# Reshaping a nanobody against a Rhodocyclales response regulator

The surface covered by this nanobody lay mostly along a helix of its target, a response regulator from Rhodocyclales. Alanine, methionine and leucine formed a nonpolar strip there, with an arginine toward each end, and a nearby stretch of chain added further nonpolar residues and a glutamate. All structures and binding effects described here were predicted by computer, not measured.

Target sequence, possibly a single domain of the protein: MPSPATILLVDDSRASRMLCASVMRSQRPDLNLLEAGNGEAALEILSTARPDLAVLDMNMPGISGLELAEKIRVSHPDITLALLTANVQEAIQRRAAGLGVRFFRKPIGEAVISDILQLLD

Starting nanobody (VHH): QVQLQESGGGLVQAGGSLRLSCAASGTEGRIALSGWYRQAPGKERELVASIISDGTTEYADSVKGRFTISRDNAKNTVYLQMNSLKPEDTAVYYCAVLEGSDSSEFDVDEYWGQGTQVTVSS

Modelled complex:
Amino acid sequence: MPSPATILLVDDSRASRMLCASVMRSQRPDLNLLEAGNGEAALEILSTARPDLAVLDMNMPGISGLELAEKIRVSHPDITLALLTANVQEAIQRRAAGLGVRFFRKPIGEAVISDILQLLD
Amino acid sequence: QVQLQESGGGLVQAGGSLRLSCAASGTEGRIALSGWYRQAPGKERELVASIISDGTTEYADSVKGRFTISRDNAKNTVYLQMNSLKPEDTAVYYCAVLEGSDSSEFDVDEYWGQGTQVTVSS
Repeated sequence: MPSPATILLVDDSRASRMLCASVMRSQRPDLNLLEAGNGEAALEILSTARPDLAVLDMNMPGISGLELAEKIRVSHPDITLALLTANVQEAIQRRAAGLGVRFFRKPIGEAVISDILQLLD
Repeated sequence: QVQLQESGGGLVQAGGSLRLSCAASGTEGRIALSGWYRQAPGKERELVASIISDGTTEYADSVKGRFTISRDNAKNTVYLQMNSLKPEDTAVYYCAVLEGSDSSEFDVDEYWGQGTQVTVSS
């Protein structure tokens, strides 16, 4: 039996995390989801857990999703990273690509969630 | 500003049934998720059942086969049918609604009911 995949979902909005989690489980019922409301909480989780995929919201208080991705790439180079952003500036795209981070444009819907989950395959 | 009106809680004997209702009013956007969460004393609030906009449902393992969530979109009302109730189901049950302000499915605001007590006596 394959082990359930583990996703770390990082977003400062509890409502957004609740909805994302529900949609993700509706598409893959056996997912193990870890949640963090900010970058510090995410890094604390990563000190004891090793998710297969981390989904990072770009706009958060404190460190941004991109800054968090940079830190994660240093400490956990093998975790698959997805970055969510409303604005697709060329400089941000280049930085994400340089980190090996998959970029997804907001607003998020069921199709975007499906694409994110395909990173596990 | 979404307002939630819960009903249907109360005291019931083990093995009995209750039906909870949650009517949402004041909605201006679309309802992305409706659901029921519960909190027993000394425990964290946990998902009981939810239904998302496309009709897909999710249930906590502890209630599968006993509880059924349903939705009446015309009335903006979500229901939880609770059968074969056990003392372990005793908790305050909260209705939750996530509403998007426009076409964005995941830019949502959360709204919670005041909670309704369900007590299952052995």

Residues are numbered sequentially along each chain, not by an antibody convention. Each design was made from the best sequence so far, called the parent sequence, and compared with it.

## CDR1 and CDR2 along the target helix

The first swap, L33V, shortened a CDR1 leucine that rested against the target's Leu19. The modelled interface deteriorated, and the design had no reliable pose. Valine is shorter and branches next to the backbone, so it may have fitted the nonpolar strip less well.

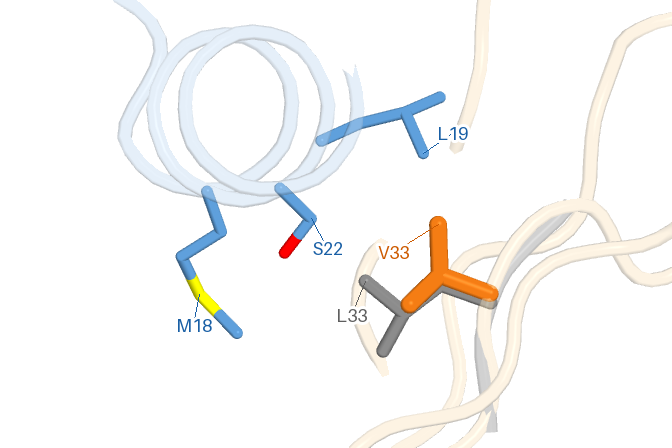
L33V is overlaid on the parent's pose near target Met18, Leu19 and Ser22, with the old side chain gray, the new one orange and target residues blue. In every panel, a dashed line is a polar contact in that particular model; a bond that most other predictions lack is treated as absent in the text.

E58I/E110G replaced two binder glutamates. Glu58 in CDR2 had formed a salt bridge with the target's Arg25, while Glu110 in CDR3 had paired with target Arg14 and leaned on Ala15. The modelled interface came out worse, with no dependable placement of the nanobody. Losing the charged partners of both arginines was a plausible cause, although the effects of the swaps could not be separated.

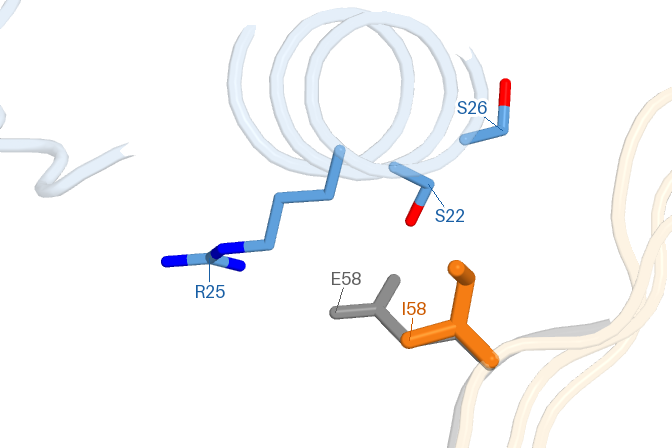
E58I is overlaid on the parent's pose beside target Ser22, Arg25 and Ser26.

S50Y put an aromatic ring in place of a CDR2 serine that only grazed the target's Ser22. This made the modelled interface poorer and left the pose uncertain. A light contact need not mean spare room, and tyrosine may have been too large for the gap.

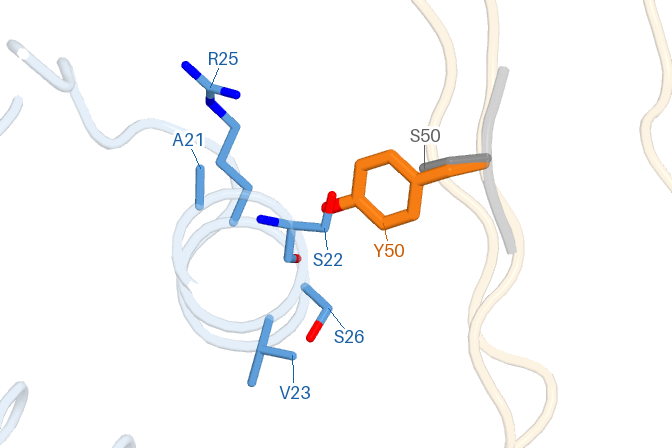
S50Y is overlaid on the parent's pose near target Ala21, Ser22, Val23, Arg25 and Ser26.

Also in CDR2, I52L altered a side chain that brushed the target's Ser22, Val23 and Ser26. The modelled interface improved, and this design became the parent sequence. Leu52 packed against Val23. Leucine has the same atoms as isoleucine but branches farther from the backbone, which probably helped it meet that nonpolar neighbour.

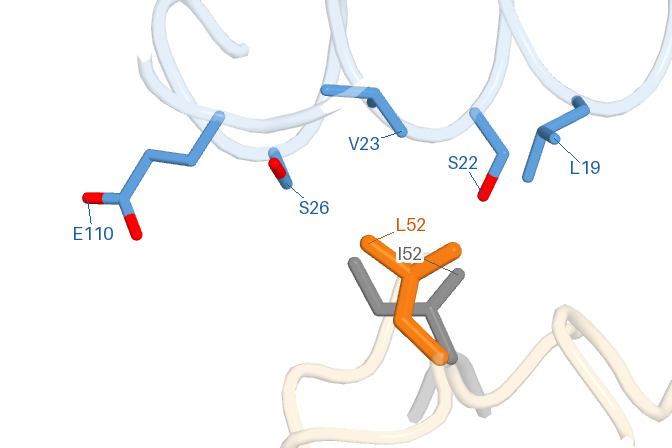
I52L is shown with target Leu19, Ser22, Val23, Ser26 and Glu110.

## CDR3 and the polar edges of the site

F106E introduced a charge into CDR3. In the starting model, binder Phe106 had lain among target residues including Leu19, Val23 and Ile108, but in the current parent it had no consistent contact. The swap improved the modelled interface and was kept. Glu106 only skimmed the target's Ala86, Lys106 and Pro107, while its binder neighbour Asp107 gained a salt bridge to that lysine. Replacing an unengaged hydrophobic ring with an acid may have helped the loop settle near a positive charge.

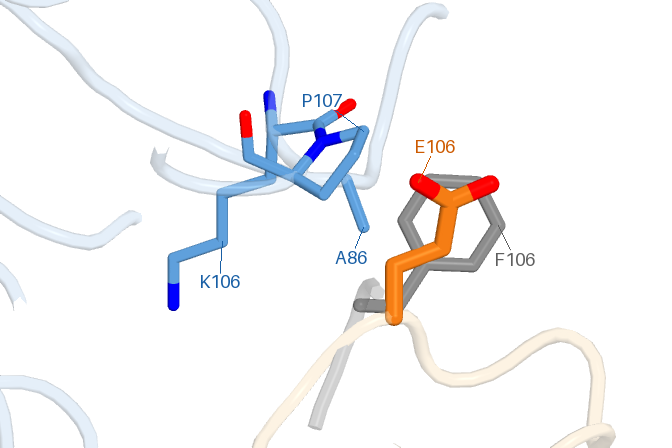
F106E is shown near target Ala86, Lys106 and Pro107.

Next came L33M/D107W, which changed both the binder leucine on target Leu19 and the aspartate paired with target Lys106. The modelled interface deteriorated sharply, and no convincing pose emerged. Tryptophan could not preserve the salt bridge, and flexible methionine may have packed less neatly than leucine. Either or both could have been responsible.

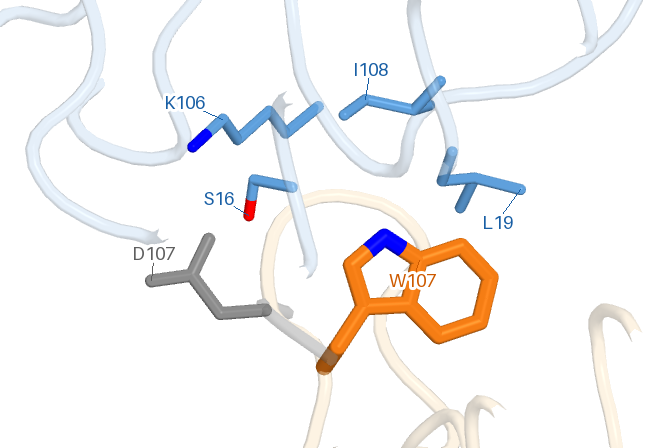
D107W is overlaid on the parent's pose near target Ser16, Leu19, Lys106 and Ile108.

E58Y revisited binder Glu58, which in this parent hydrogen-bonded to the target's Ser22 and lay against Arg25. The result was a much worse modelled interface, without a trustworthy pose. Giving up an acid beside an arginine may have been costly in this particular sequence, but there were no reliable contacts to confirm that.

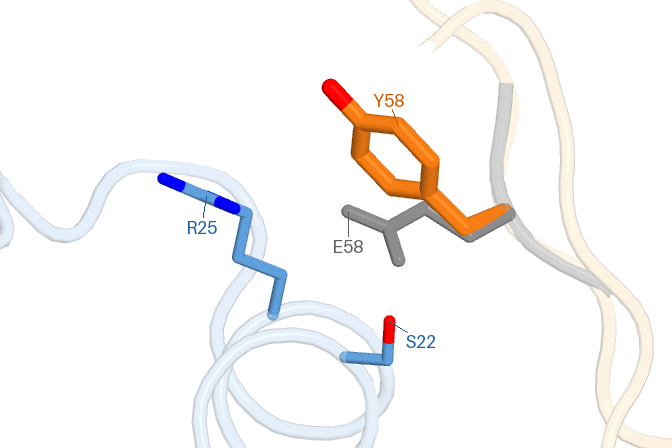
E58Y is overlaid on the parent's pose beside target Ser22 and Arg25.

## Around the target's Ala15, Met18 and Ser22

L98V/V108L shrank one CDR3 side chain and enlarged another. Binder Leu98 had touched the target's Ala15, Met18 and Leu19, and binder Val108 had touched Ala15 and Leu19. Together the swaps improved the modelled interface, and both passed into the parent sequence.

Val98 retained Ala15 and Met18, while Leu108 covered Ala15, Ser16 and Leu19. Binder Glu110 gained packing on target Met18, and framework Trp112 on target Arg14. The salt bridges from binder Asp107 and Glu110 both disappeared, which suggested that a better distribution of nonpolar bulk could outweigh those charge pairs.

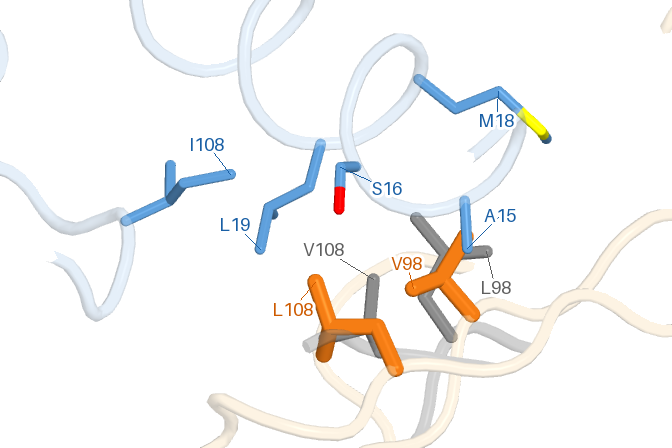
L98V/V108L is shown against target Ala15, Ser16, Met18, Leu19 and Ile108.

At the base of CDR3, A96W replaced an alanine that made only glancing contact with the target's Met18. The modelled interface suffered badly, and the nanobody's placement became uncertain. Binder Tyr37, Val98 and Trp112 already surrounded that methionine, probably leaving too little space for another large ring.

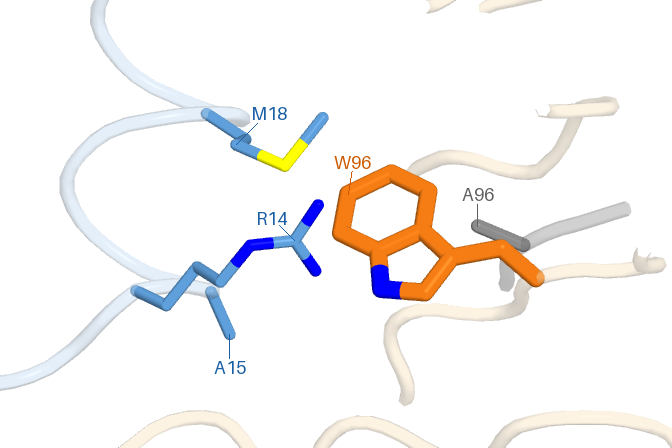
A96W is shown near target Arg14, Ala15 and Met18.

S50H/L108K changed binder Ser50, by then hydrogen-bonded to target Ser22, and binder Leu108, which lay over Ala15, Ser16 and Leu19. A large deterioration of the modelled interface followed, again with no reliable pose. Histidine, like tyrosine before it, may have crowded position 50, while lysine brought a charge to a mostly nonpolar patch. The pairing left the share of each unknown.

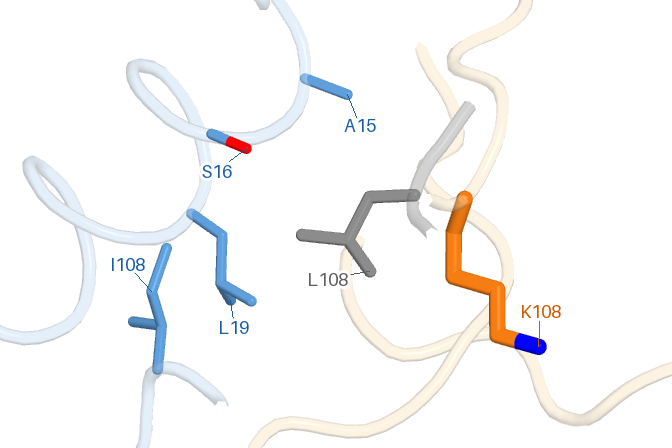
L108K is overlaid on the parent's pose near target Ala15, Ser16, Leu19 and Ile108.

In E106L/L108T, the same binder leucine was replaced along with binder Glu106, which now rested on the target's Ala86. The modelled interface was far poorer. Leu106 still touched Ala86 and binder Leu33 gained contact with target Ser22, but Thr108 reached only Ala15. Reduced coverage of the helix was one likely cost, and removing an acid near target Lys106 may have been another.

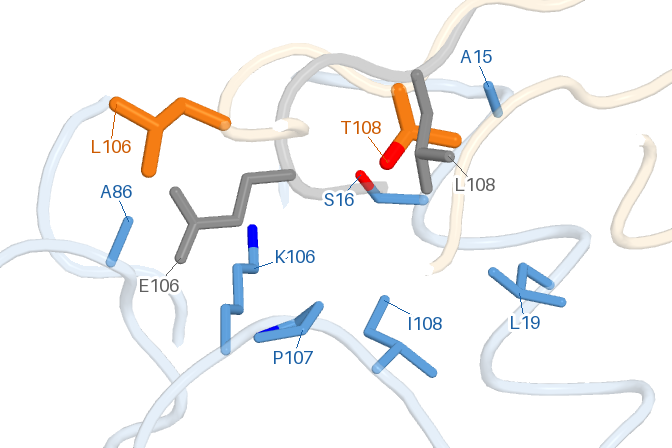
E106L/L108T is shown with target Ala15, Ser16, Leu19, Ala86, Lys106, Pro107 and Ile108.

## The CDR2 rim and the CDR1 contact

E58Y/S104D combined a CDR2 swap with one in CDR3. Binder Glu58 was salt-bridged to the target's Arg25 in this parent, and binder Ser104 had no lasting target contact. The modelled interface improved, so both swaps were carried forward. Tyr58 lay against Arg25 and Pro29, whose hydrocarbon portions can suit an aromatic ring, while Asp104 made no regular contact. Binder Glu106 gained packing on target Lys106, and binder Leu33 on Ser22. Framework Arg45 no longer sat near the like-charged target Arg14, although Trp112 also lost its contact there.

E58Y alone had fared very poorly in an earlier parent. The difference could have come from Asp104, from the intervening L98V/V108L, or from both, so tyrosine could not take the credit by itself.

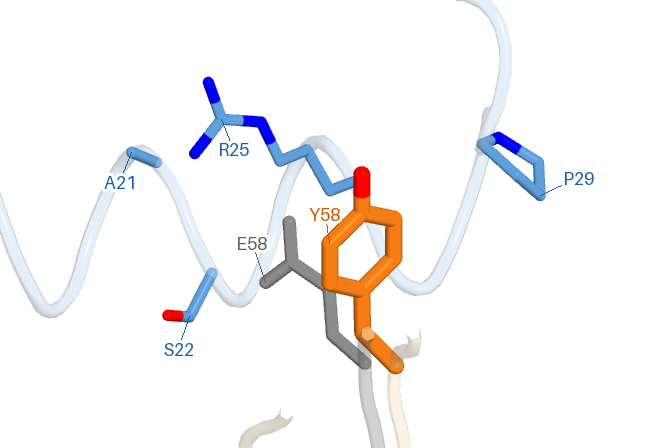
E58Y is shown beside target Ala21, Ser22, Arg25 and Pro29.

L33I rearranged the CDR1 side chain that now spanned the target's Met18, Leu19 and Ser22. The modelled interface deteriorated. Ile33 touched the same residues, so the contacts did not explain the loss, though a subtler difference in shape might have.

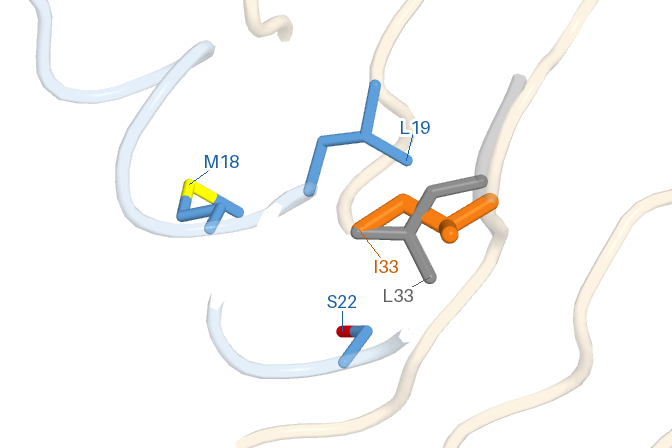
L33I is shown against target Met18, Leu19 and Ser22.

L33F set an aromatic ring in place of that leucine, over the same target residues. Here too the modelled interface worsened. Phe33 kept only Ser22, and although binder Trp112 regained target Arg14, binder Arg45 again approached that positive charge. With smaller, rearranged and larger side chains all faring worse, position 33 appeared to depend on leucine's particular shape.

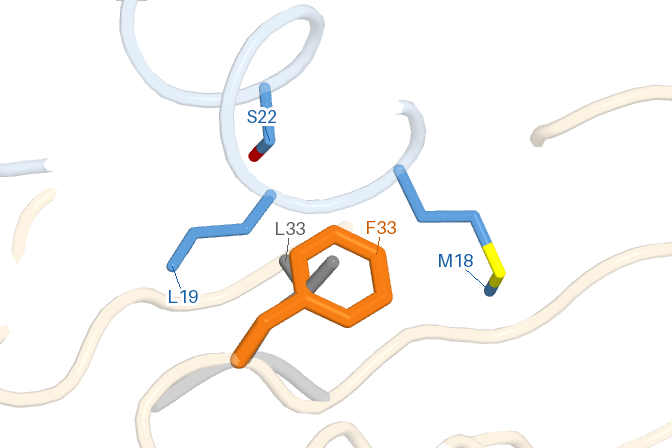
L33F is shown with target Met18, Leu19 and Ser22.

D54S changed a CDR2 aspartate that sat close to another negative charge, the target's Glu110. The modelled interface improved, giving a new parent sequence. Ser54 hydrogen-bonded to that glutamate, as did binder Thr56, and binder Leu52 packed against it. Tyr58 also reached target Ser26. In CDR3, Glu106 lost contact with target Pro107 and Leu108 with target Leu19. Replacing a repelling charge with a hydrogen-bond donor probably let CDR2 sit closer, which more than offset those losses.

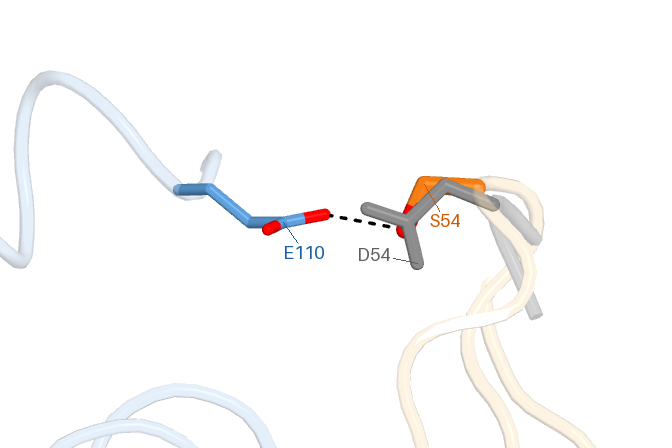
D54S is shown beside target Glu110.

L33I was then tried in this new parent, where binder Leu33 still touched target Met18, Leu19 and Ser22. The modelled interface declined, and the leucine stayed. This time Ile33 missed Met18, consistent with a poorer fit for a side chain branched near the backbone.

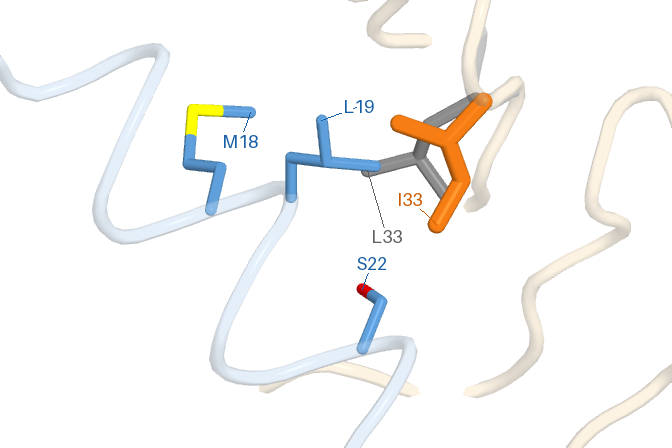
L33I is shown near target Met18, Leu19 and Ser22.

## CDR3 over the start of the helix

V98L restored the original residue at a binder position where valine touched the target's Ala15 and Met18. The modelled interface deteriorated greatly. Both Leu98 and binder Leu108 gained contact with target Leu19, but Leu108 lost Ser16, binder Leu33 lost Met18, and binder Glu110 lost a hydrogen bond to the backbone of Ala15. Binder Arg45 also came near target Arg14. The longer side chain apparently displaced its neighbours, and this single swap showed that the model favored valine in these surroundings.

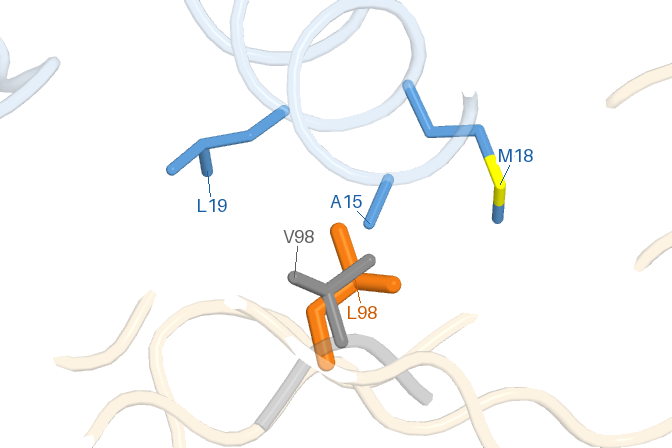
V98L is shown against target Ala15, Met18 and Leu19.

S54A/L108F changed the binder serine hydrogen-bonded to target Glu110 and the binder leucine resting on target Ala15 and Ser16. The pair left the modelled interface much worse. Ala54, lacking a hydroxyl, scarcely met the glutamate, and Phe108 touched Ala15 and Leu19 but not Ser16. Binder Trp112 and Arg45 both came close to target Arg14. The lost hydrogen bond and the bulkier ring were each plausible causes.

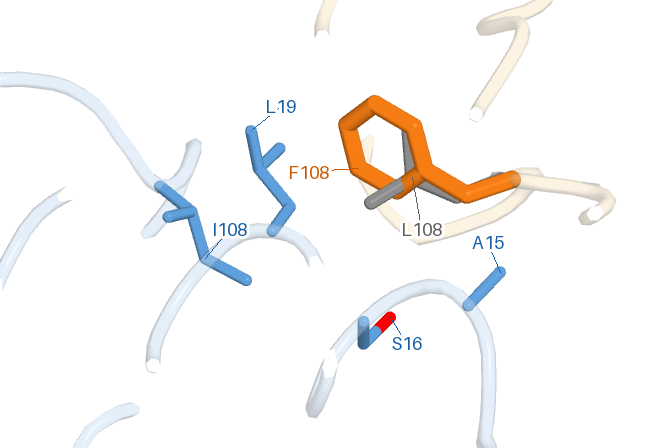
L108F is shown with target Ala15, Ser16, Leu19 and Ile108.

## The interface as a whole

The best design overall was the parent sequence established by D54S, carrying I52L/D54S/E58Y/L98V/S104D/F106E/V108L. Its modelled interface was far better than the starting one and was predicted with confidence.

Final nanobody: QVQLQESGGGLVQAGGSLRLSCAASGTEGRIALSGWYRQAPGKERELVASILSSGTTYYADSVKGRFTISRDNAKNTVYLQMNSLKPEDTAVYYCAVVEGSDSDEEDLDEYWGQGTQVTVSS

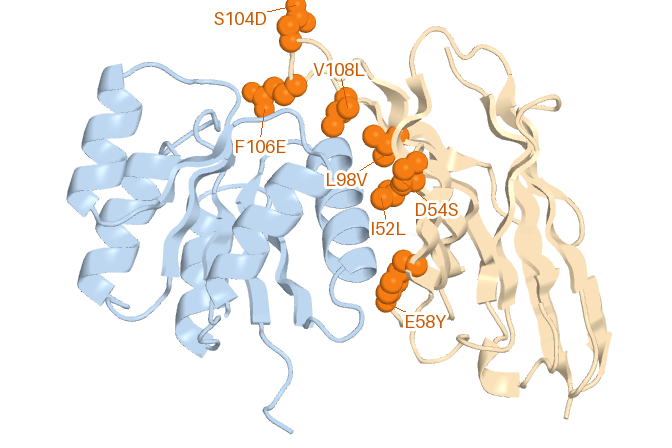
The final complex is shown with the target pale blue, the binder pale orange and the side chains that differ from the start as orange spheres.

On the target's Ala15, Met18 and Leu19, the predictions favored closely fitted aliphatic side chains: leucine at binder position 33, valine at 98 and, on evidence from paired swaps, leucine at 108. Binder Ala32, Tyr37 and Trp112 completed that cover, and binder Glu110 hydrogen-bonded to the backbone of Ala15.

Around the edges, the predictions favored binder Leu52 against target Val23, and the neutral hydroxyls of binder Ser54 and Thr56 facing target Glu110. Glutamate suited binder position 106, near target Ala86 and Lys106. Binder Tyr58 covered target Arg25, Ser26 and Pro29, but was favored only alongside other swaps.

The models argued against an acid facing target Glu110, large rings at binder positions 50 and 96, extra length at 98, and the tested replacements for Leu33. Charged, small polar and aromatic residues at binder position 108 also fared poorly, though always with a second swap. Across this surface, the predictions favored side chains that fitted among their neighbours over those that simply added bulk.